# A minibinder for the tail terminator from Micrococcales

The target, the tail terminator from Micrococcales: MGFTSDLLTGLAEHLTGAGIGLTWRPTGLYTADETGILLQTVPTTPDRVVVLTPYPVTAGARSDVVQGVQVRCRAAPGSPTPVLDLDDAIYAVLHGAENLRLGTVVVAHIWRSSATPLGPDQNRRHETSSNYYLTTAHPSAHVTD

The starting binder: GRSLRPDMPVYFVLEGNMIDLSKYYSRMTPEEFEELVEELMEIGAEVREEIAGLSEEEAQAVLEEAIERVKAIARERLEAQQ

Predicted starting complex, target first:
């Protein structure tokens, strides 16, 4: 597995295990009554999703790399409150986490760098976009052990 | 949610990519749909093995092709049963 794929999968598994109503399955079925975690693409349906998108923040440190992950949340049509509550629940799990193993990747620290309520889309579904920085350690080609 | 109902919207996820299967689910018997899902799960396992050693760009190309393959299989199975 590549570094980014392992990190995102581990993050999805971590969020699923946190008991905040999210489900990650690498392969399988989701129903419309679940809030699924997906990677990169925000789908037209179902209404309730959490989408994880990686982005580069820092490269070049031998042992430490800061990986950006955007967490985009969407809730069912209507009130803005459910998506804000979901975003807050994710924040409570991730922000300030230390020495976390996400898949094969060790993450020394997670902090939220920004959070933006995006308002409703054309189908009255409210969204948020929150960006997290994950300080990671992974071996470079010239470092062993 | 572990139970499936005949008219429930359902989606197949392949490596974080979503495919809407609702129209096939509503038009197949439960047994026929279960067989479809079993085949799709096998494809998912193959894709996971194939992309394990690929660059992000190469893995994305494999995933895009696999998504189209999944859609084609679902369509073919539905047509065979009509």
């Amino acid at each position: 597995m590549g570094f980014t794929s392992d990190l995102l999968t581990g993050l999805a598994e971590h969020l699923t295990g946190a008991g905040i109503g999210l489900t990650w399955r690498p392969t399988g079925l989701y129903t419309a009554d679940e809030t699924g975690i997906l990677l990169q693409t925000v789908p037209t349906t179902p209404d309730r999703v959490v989408v994880l998108t990686p982005y580069p923040v820092t490269a070049g440190a031998r042992s430490d790399v800061v990986q950006g992950v955007q967490v985009r949340c969407r809730a069912a049509p209507g009130s803005p409150t459910p998506v804000l509550d979901l975003d807050d629940a994710i924040y409570a799990v991730l922000h300030g986490a230390e020495n976390l193993r996400l898949g094969t990747v060790v993450v020394a620290h997670i902090w939220r760098s920004s959070a933006t309520p995006l308002g409703p889309d054309q189908n009255r579904r409210h969204e948020t976009s929150s960006n997290y920085y994950l300080t990671t350690a992974h071996p470079s080609a010239h470092v062993t052990d | 949610g572990r139970s499936l109902r005949p008219d429930m919207p359902v989606y197949f996820v392949l490596e974080g990519n979503m495919i809407d299967l609702s129209k096939y689910y509503s038009r197949m018997t439960p047994e026929e749909f279960e067989e479809l899902v079993e085949e799709l799960m096998e494809i998912g396992a193959e894709v996971r093995e194939e992309i394990a050693g690929l660059s992000e760009e190469e893995a994305q190309a494999v995933l895009e092709e696999a998504i189209e393959r999944v859609k084609a299989i679902a369509r073919e199975r539905l047509e065979a049963q009509q």

All structures and binding effects described here were predicted by computation, and none was measured.

## The binder's hairpin

The first trial made the replacement L14N in the binder's first strand. The starting design had no reliable pose on the target, so L14 had no assignable contacts. The binder bearing L14N was predicted to stick worse than the parent sequence, the best design up to that point. It too lacked a dependable pose, leaving the decline unexplained.

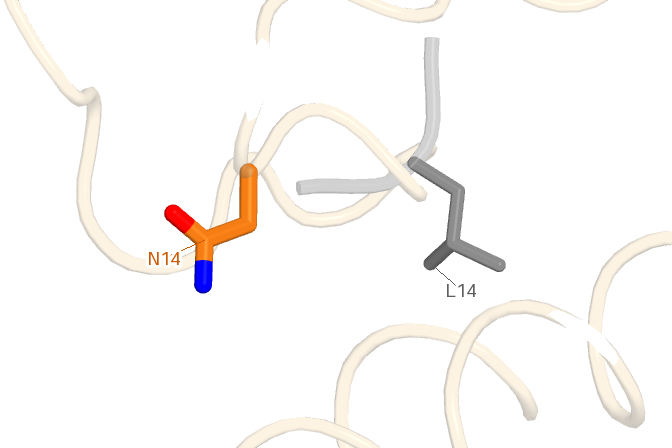
Binder replacement L14N, with the old binder laid onto the new pose, in the scheme of gray for the old side chain, orange for the new and blue for target residues, none of which was close enough to draw here. Each close-up shows one of several predicted models, with close polar atoms joined by dashes; the description keeps to bonds found in a majority of the models.

D20F exchanged an acid in the second strand, likewise without known partners, for an aromatic ring. Against the target, the D20F form performed worse than the parent sequence in the prediction. Again no defined complex emerged to suggest why.

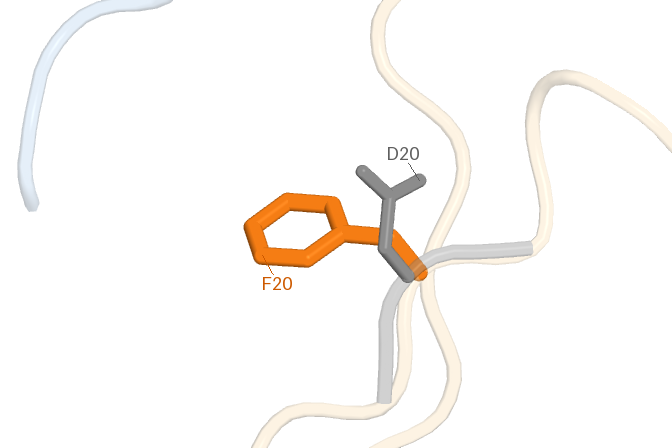
Binder replacement D20F, with the old binder laid onto the new pose and no target residue in range.

E15F altered the loop between the strands, where the glutamate had no established contacts. It was predicted to make a far better binder than the parent sequence, and was carried forward. A well-defined complex appeared, in which F15 formed a backbone hydrogen bond with target P26 and rested against target P26 and T27. Aromatic rings pack well on proline, which may have helped this particular sequence settle.

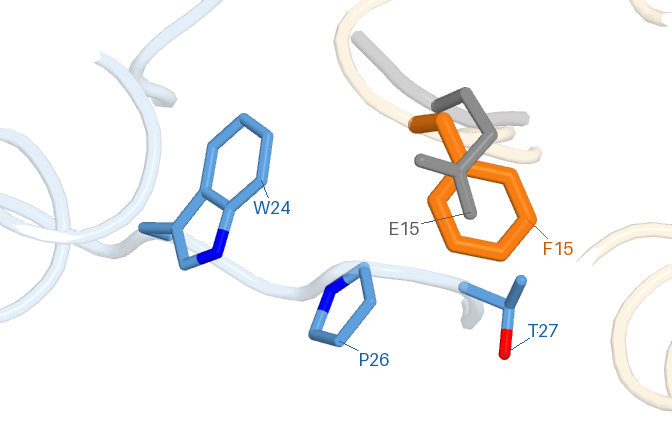
Binder replacement E15F beside target W24, P26 and T27.

## The second strand and the helices

The next trial combined M18L, D20E, F33L and R48E. In the second strand, M18 had packed against target Y30, L38 and P46, while D20 grazed target T45. In the second helix, F33 had brushed target L29 and R48 had leaned on target P26. The resulting binder was predicted to be far looser than the parent sequence, and its pose became uncertain. Branched leucine may have fitted less well than flexible methionine, but no single replacement could be blamed.

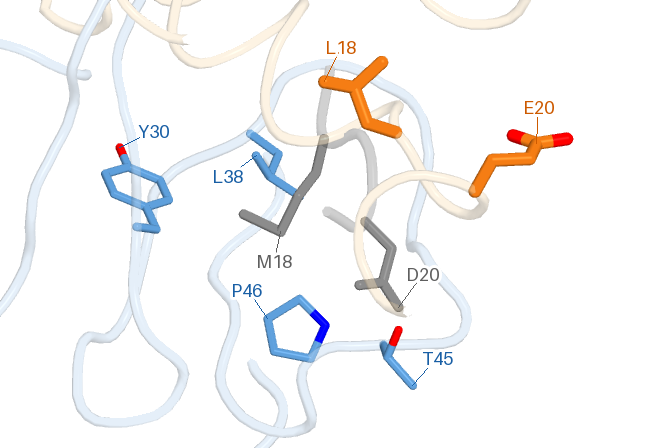
Binder replacements M18L and D20E, laid onto the earlier pose, with target Y30, L38, T45 and P46.

E56D shortened an acid in the third helix. E56 had touched target G2 and hydrogen-bonded to the backbone of target T4 and S5, as well as to the S5 side chain. The binder bearing E56D was predicted to stick better, and became the parent sequence. D56 kept the G2 packing and the S5 side-chain bond, but its backbone partner was now G2. Carboxylates suit the exposed amides near a helix's beginning, and the shorter, less mobile one probably suited this spot better.

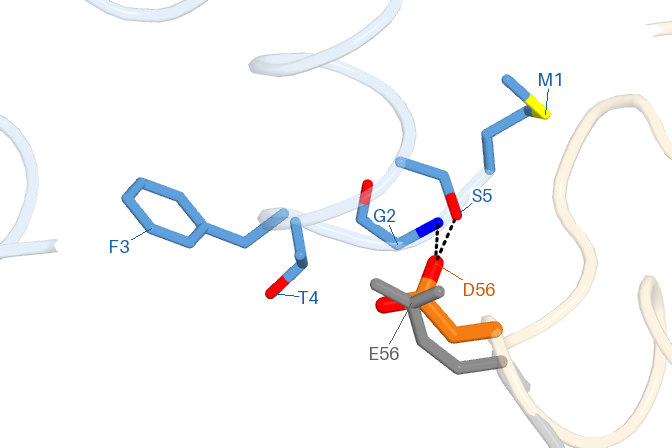
Binder replacement E56D with target residues M1 through S5.

Y11F, F12L, M18F and G53N were then tried together. Y11 had paired its backbone with target Y30, packed against target Y30, T45 and P46, and hydrogen-bonded to T45. F12 had lain on target G28, M18 had met target Y30, L38 and P46, and G53, in the second helix, had skimmed target M1. This form performed far worse than the parent sequence in the prediction, with no trustworthy pose. Reshaping several central side chains at once plausibly spoiled the fit, though their separate effects remained unknown.

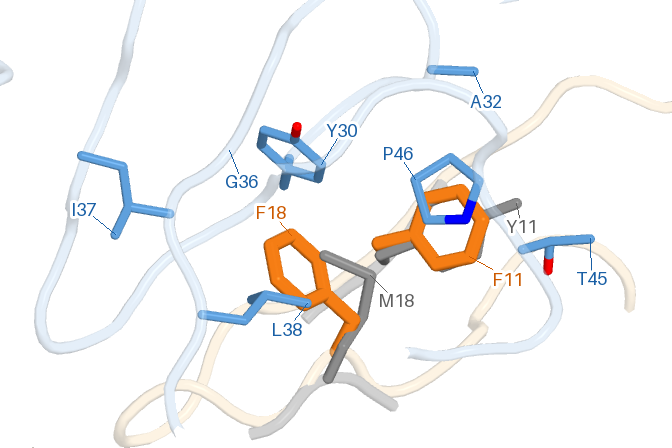
Binder replacements Y11F and M18F, laid onto the earlier pose, near target Y30, L38, T45 and P46.

## The first strand and the loops

V13Q lengthened a first-strand residue that had paired its backbone with target G28 and packed against target R25, T27, G28 and Y30. It was predicted to leave a far poorer binder than the parent sequence, and no reliable pose remained. The longer, polar side chain was apparently not accommodated in this background, which carried F15 nearby.

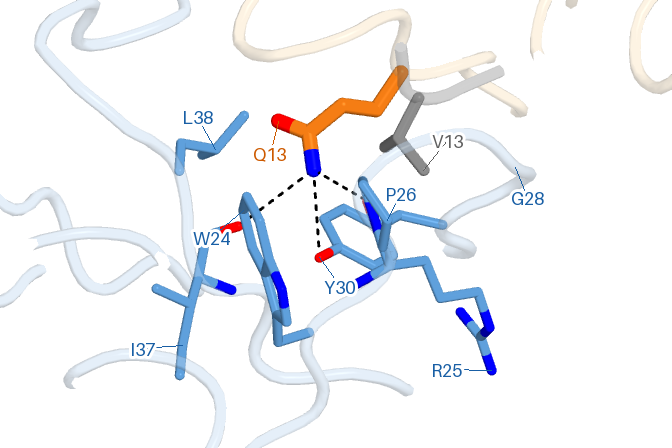
Binder replacement V13Q among target W24, R25, P26, G28, Y30, I37 and L38.

S3N changed a residue near the binder's amino terminus that made no persistent target contact. The resulting binder was predicted to be about as tight as the parent sequence, which was retained. N3 also stayed clear of the target, probably explaining the indifference, although binder M8 gained a contact with target T31.

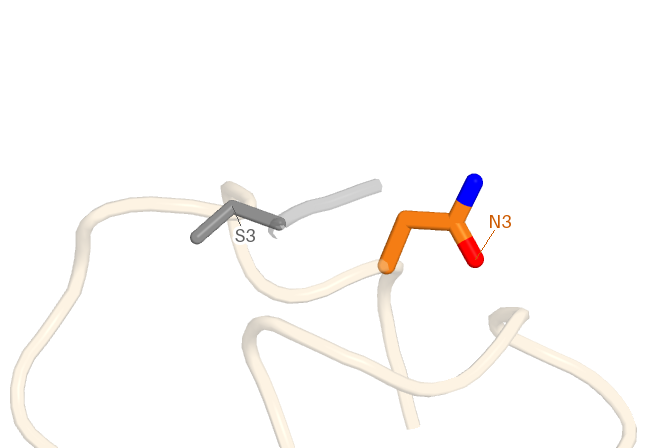
Binder replacement S3N, with the old binder laid onto the new pose and no target residue nearby.

Another trial joined F15L, M18N, L21Y and L54K. F15 had engaged target P26 and T27, and M18 target Y30, L38 and P46. The loop residues L21 and L54 had only grazed the target, the former at L29 and the latter at M1 and G2. The binder bearing these replacements was predicted to stick far worse than the parent sequence, and could not be placed with confidence. A small polar asparagine against a largely nonpolar patch was one possible cause among several.

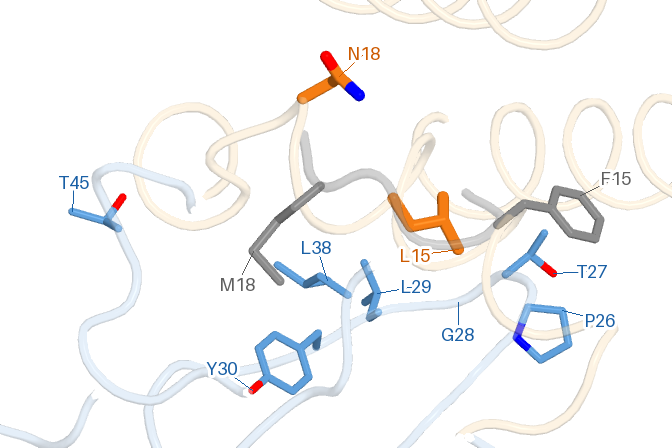
Binder replacements F15L and M18N, laid onto the earlier pose, with target P26, T27, Y30 and L38.

F12Y, M18L, L21F and D56E followed as a set. F12 had covered target G28, M18 had occupied its patch on target Y30, L38 and P46, L21 had brushed target L29, and D56 had bonded to target G2 and S5. In the prediction, this form performed far worse than the parent sequence and lost its defined pose. Since E56 had supported a pose before, the other replacements probably contributed.

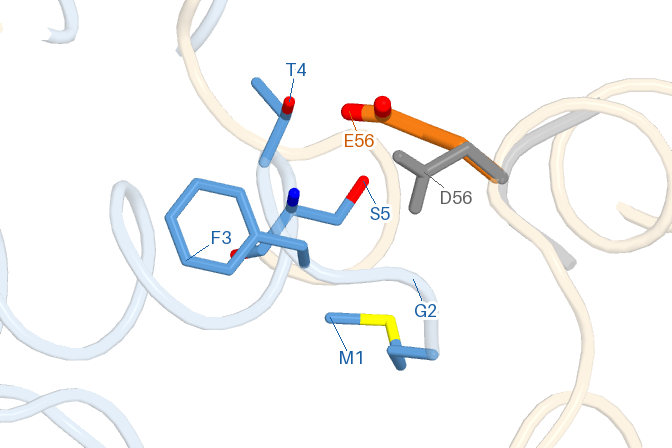
Binder replacement D56E, laid onto the earlier pose, beside target M1 through S5.

G16V added a side chain in the hairpin loop, where G16 had made a backbone hydrogen bond with target L39. It was predicted to leave a far poorer binder than the parent sequence, without a dependable pose. Glycine permits tight turns and close approach, and branched valine probably hindered one or both.

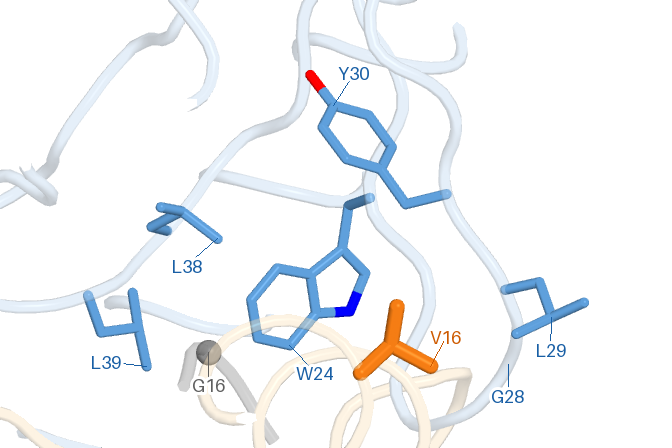
Binder replacement G16V, laid onto the earlier pose, near target W24, Y30, L38 and L39.

V13Q, F15E, Y25H and E49A were evaluated together. V13 had lain against target R25, T27, G28 and Y30, and F15 against target P26 and T27, while the helical residues Y25 and E49 had no lasting target contacts. The resulting binder was predicted to be far tighter than the parent sequence, and all four replacements were carried forward.

Q13 kept the backbone pairing with target G28, packed against target W24, P26, Y30 and L38, and hydrogen-bonded to Y30 and the backbone of target R25 and I37. E15 retained the backbone bond to target P26, while H25 and A49 stayed off the interface. Elsewhere, binder Y11 reached target T31, F12 reached target T27, and D20 bonded to target T45. Because V13Q alone had fared badly, its effect seemed to depend on its companions. Removing the F15 ring may have let the glutamine settle, but no variant isolated that pairing.

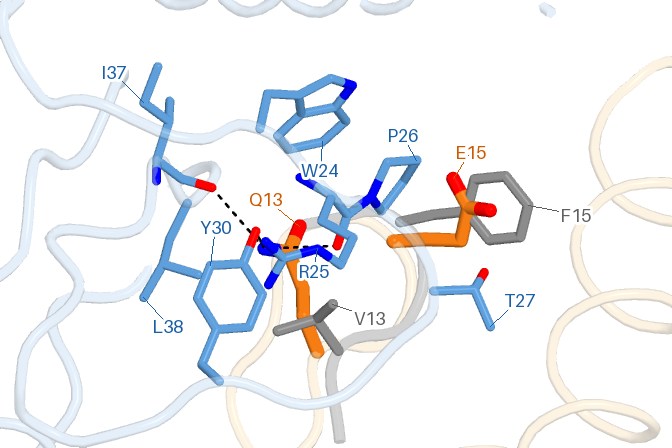
Binder replacements V13Q and F15E with target W24, R25, P26, T27, Y30, I37 and L38.

## The contacts at the target's amino terminus

The next trial combined E15D, V37I, A52Q and D56Y. E15 and A52 had made backbone bonds with target P26 and M1 respectively, V37 had packed against target L29, and D56 had bonded to target G2 and S5. The binder bearing this set was predicted to stick far worse than the parent sequence. D15 and I37 preserved their contacts, but Q52 left the target. Y56 moved onto target T4, L8, Q40 and P54, bonding to Q40, which binder Q60 also touched. The new packing probably failed to repay the lost hydrogen bonds at the target's terminus.

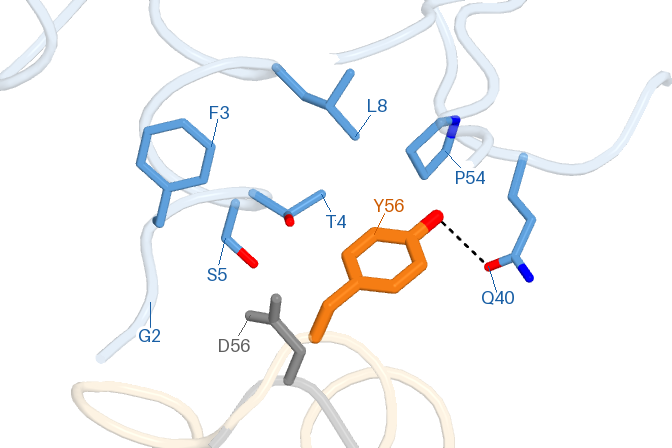
Binder replacement D56Y with target G2, T4, S5, L8, Q40 and P54.

L54Q made a loop residue polar where it had only skimmed target M1 and G2. The L54Q form performed on a par with the parent sequence in the prediction, and was not adopted. Q54 touched the same residues just as lightly, suggesting that this side chain contributed little.

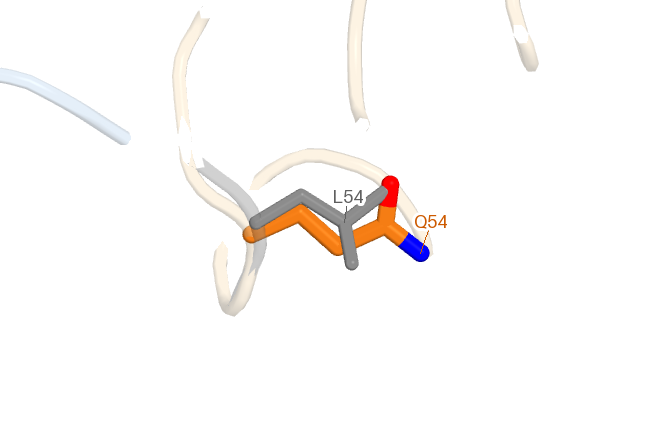
Binder replacement L54Q, with no target residue close enough to draw.

## The paired strands

Q13T shortened the glutamine that had packed against target W24, P26, Y30 and L38 and bonded to target R25, G28, Y30 and I37. It was predicted to leave a far poorer binder than the parent sequence. T13 still bonded to R25 and G28 and touched Y30, but lost the remaining packing and the bonds to I37 and Y30. Binder Y11 also lost target T31. Threonine was probably too short to span the site.

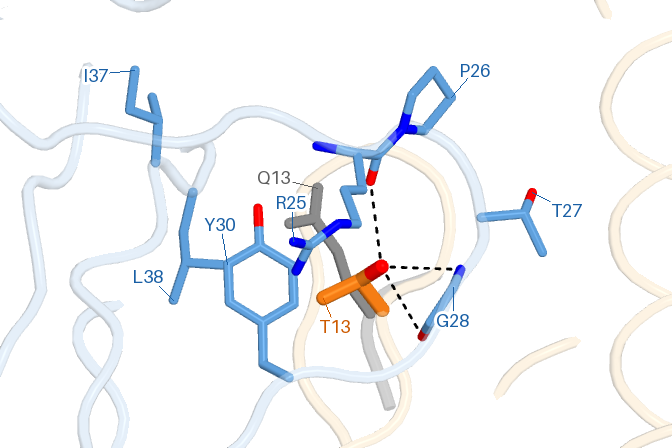
Binder replacement Q13T with target R25, P26, G28, Y30, I37 and L38.

L14M altered the neighboring residue, which had only grazed target P26. The resulting binder was predicted to be far looser than the parent sequence. M14 made the same faint contact, so local packing did not explain the result. Binder R2 gained a salt bridge to target E34, and P9 a backbone bond to target A32, but Y11, Q13 and D20 lost contacts with target T31, P26 and T45 respectively. The hairpin may have shifted.

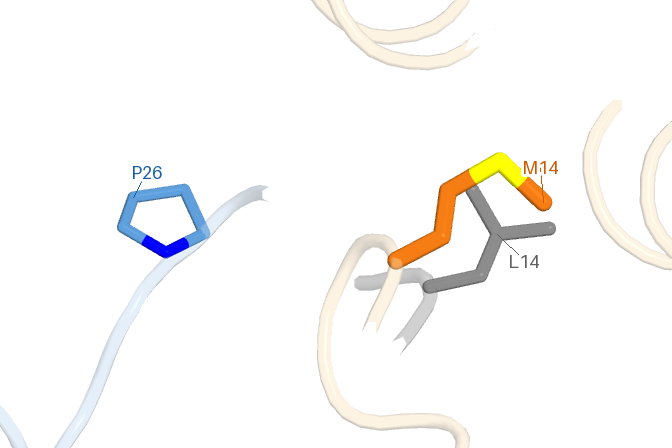
Binder replacement L14M beside target P26.

## The interface as a whole

The best design differed from the start by V13Q, Y25H, E49A and E56D, with position 15 restored to glutamate. It was predicted to bind far better than the start, in a well-defined pose.

Its sequence: GRSLRPDMPVYFQLEGNMIDLSKYHSRMTPEEFEELVEELMEIGAEVRAEIAGLSDEEAQAVLEEAIERVKAIARERLEAQQ

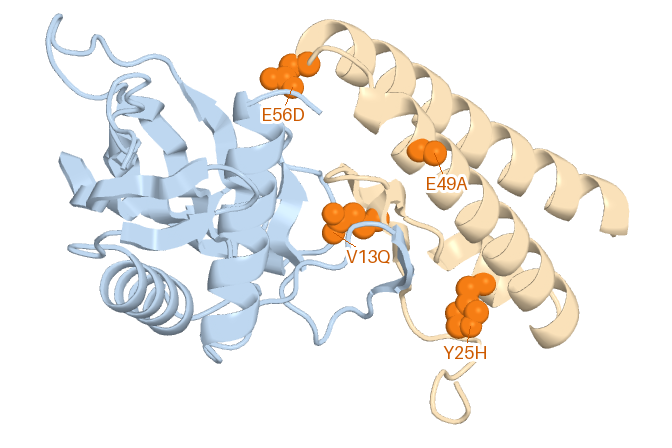
The final complex, with the target pale blue, the binder pale orange and side chains that differ from the start as orange spheres.

The predictions favored a hairpin whose backbone bonded through binder positions 11, 13, 15 and 16 to target Y30, G28, P26 and L39. Position 13 did best with a long, hydrogen-bonding glutamine, though only when accompanied by E15, H25 and A49. Glycine was favored at 16 and leucine at 14. Aromatic Y11 and F12 and flexible, nonpolar M18 supplied packing, although they were only ever replaced in groups. At the target's amino terminus, the models preferred a short acid at binder position 56, alongside the backbone bond from A52.

The predictions argued against valine at 16, threonine in place of Q13, Q13 alongside F15, and asparagine or methionine at 14. Sets of replacements that included M18 or put tyrosine at 56 were also disfavored, while peripheral positions 3 and 54 tolerated the single polar replacements tried.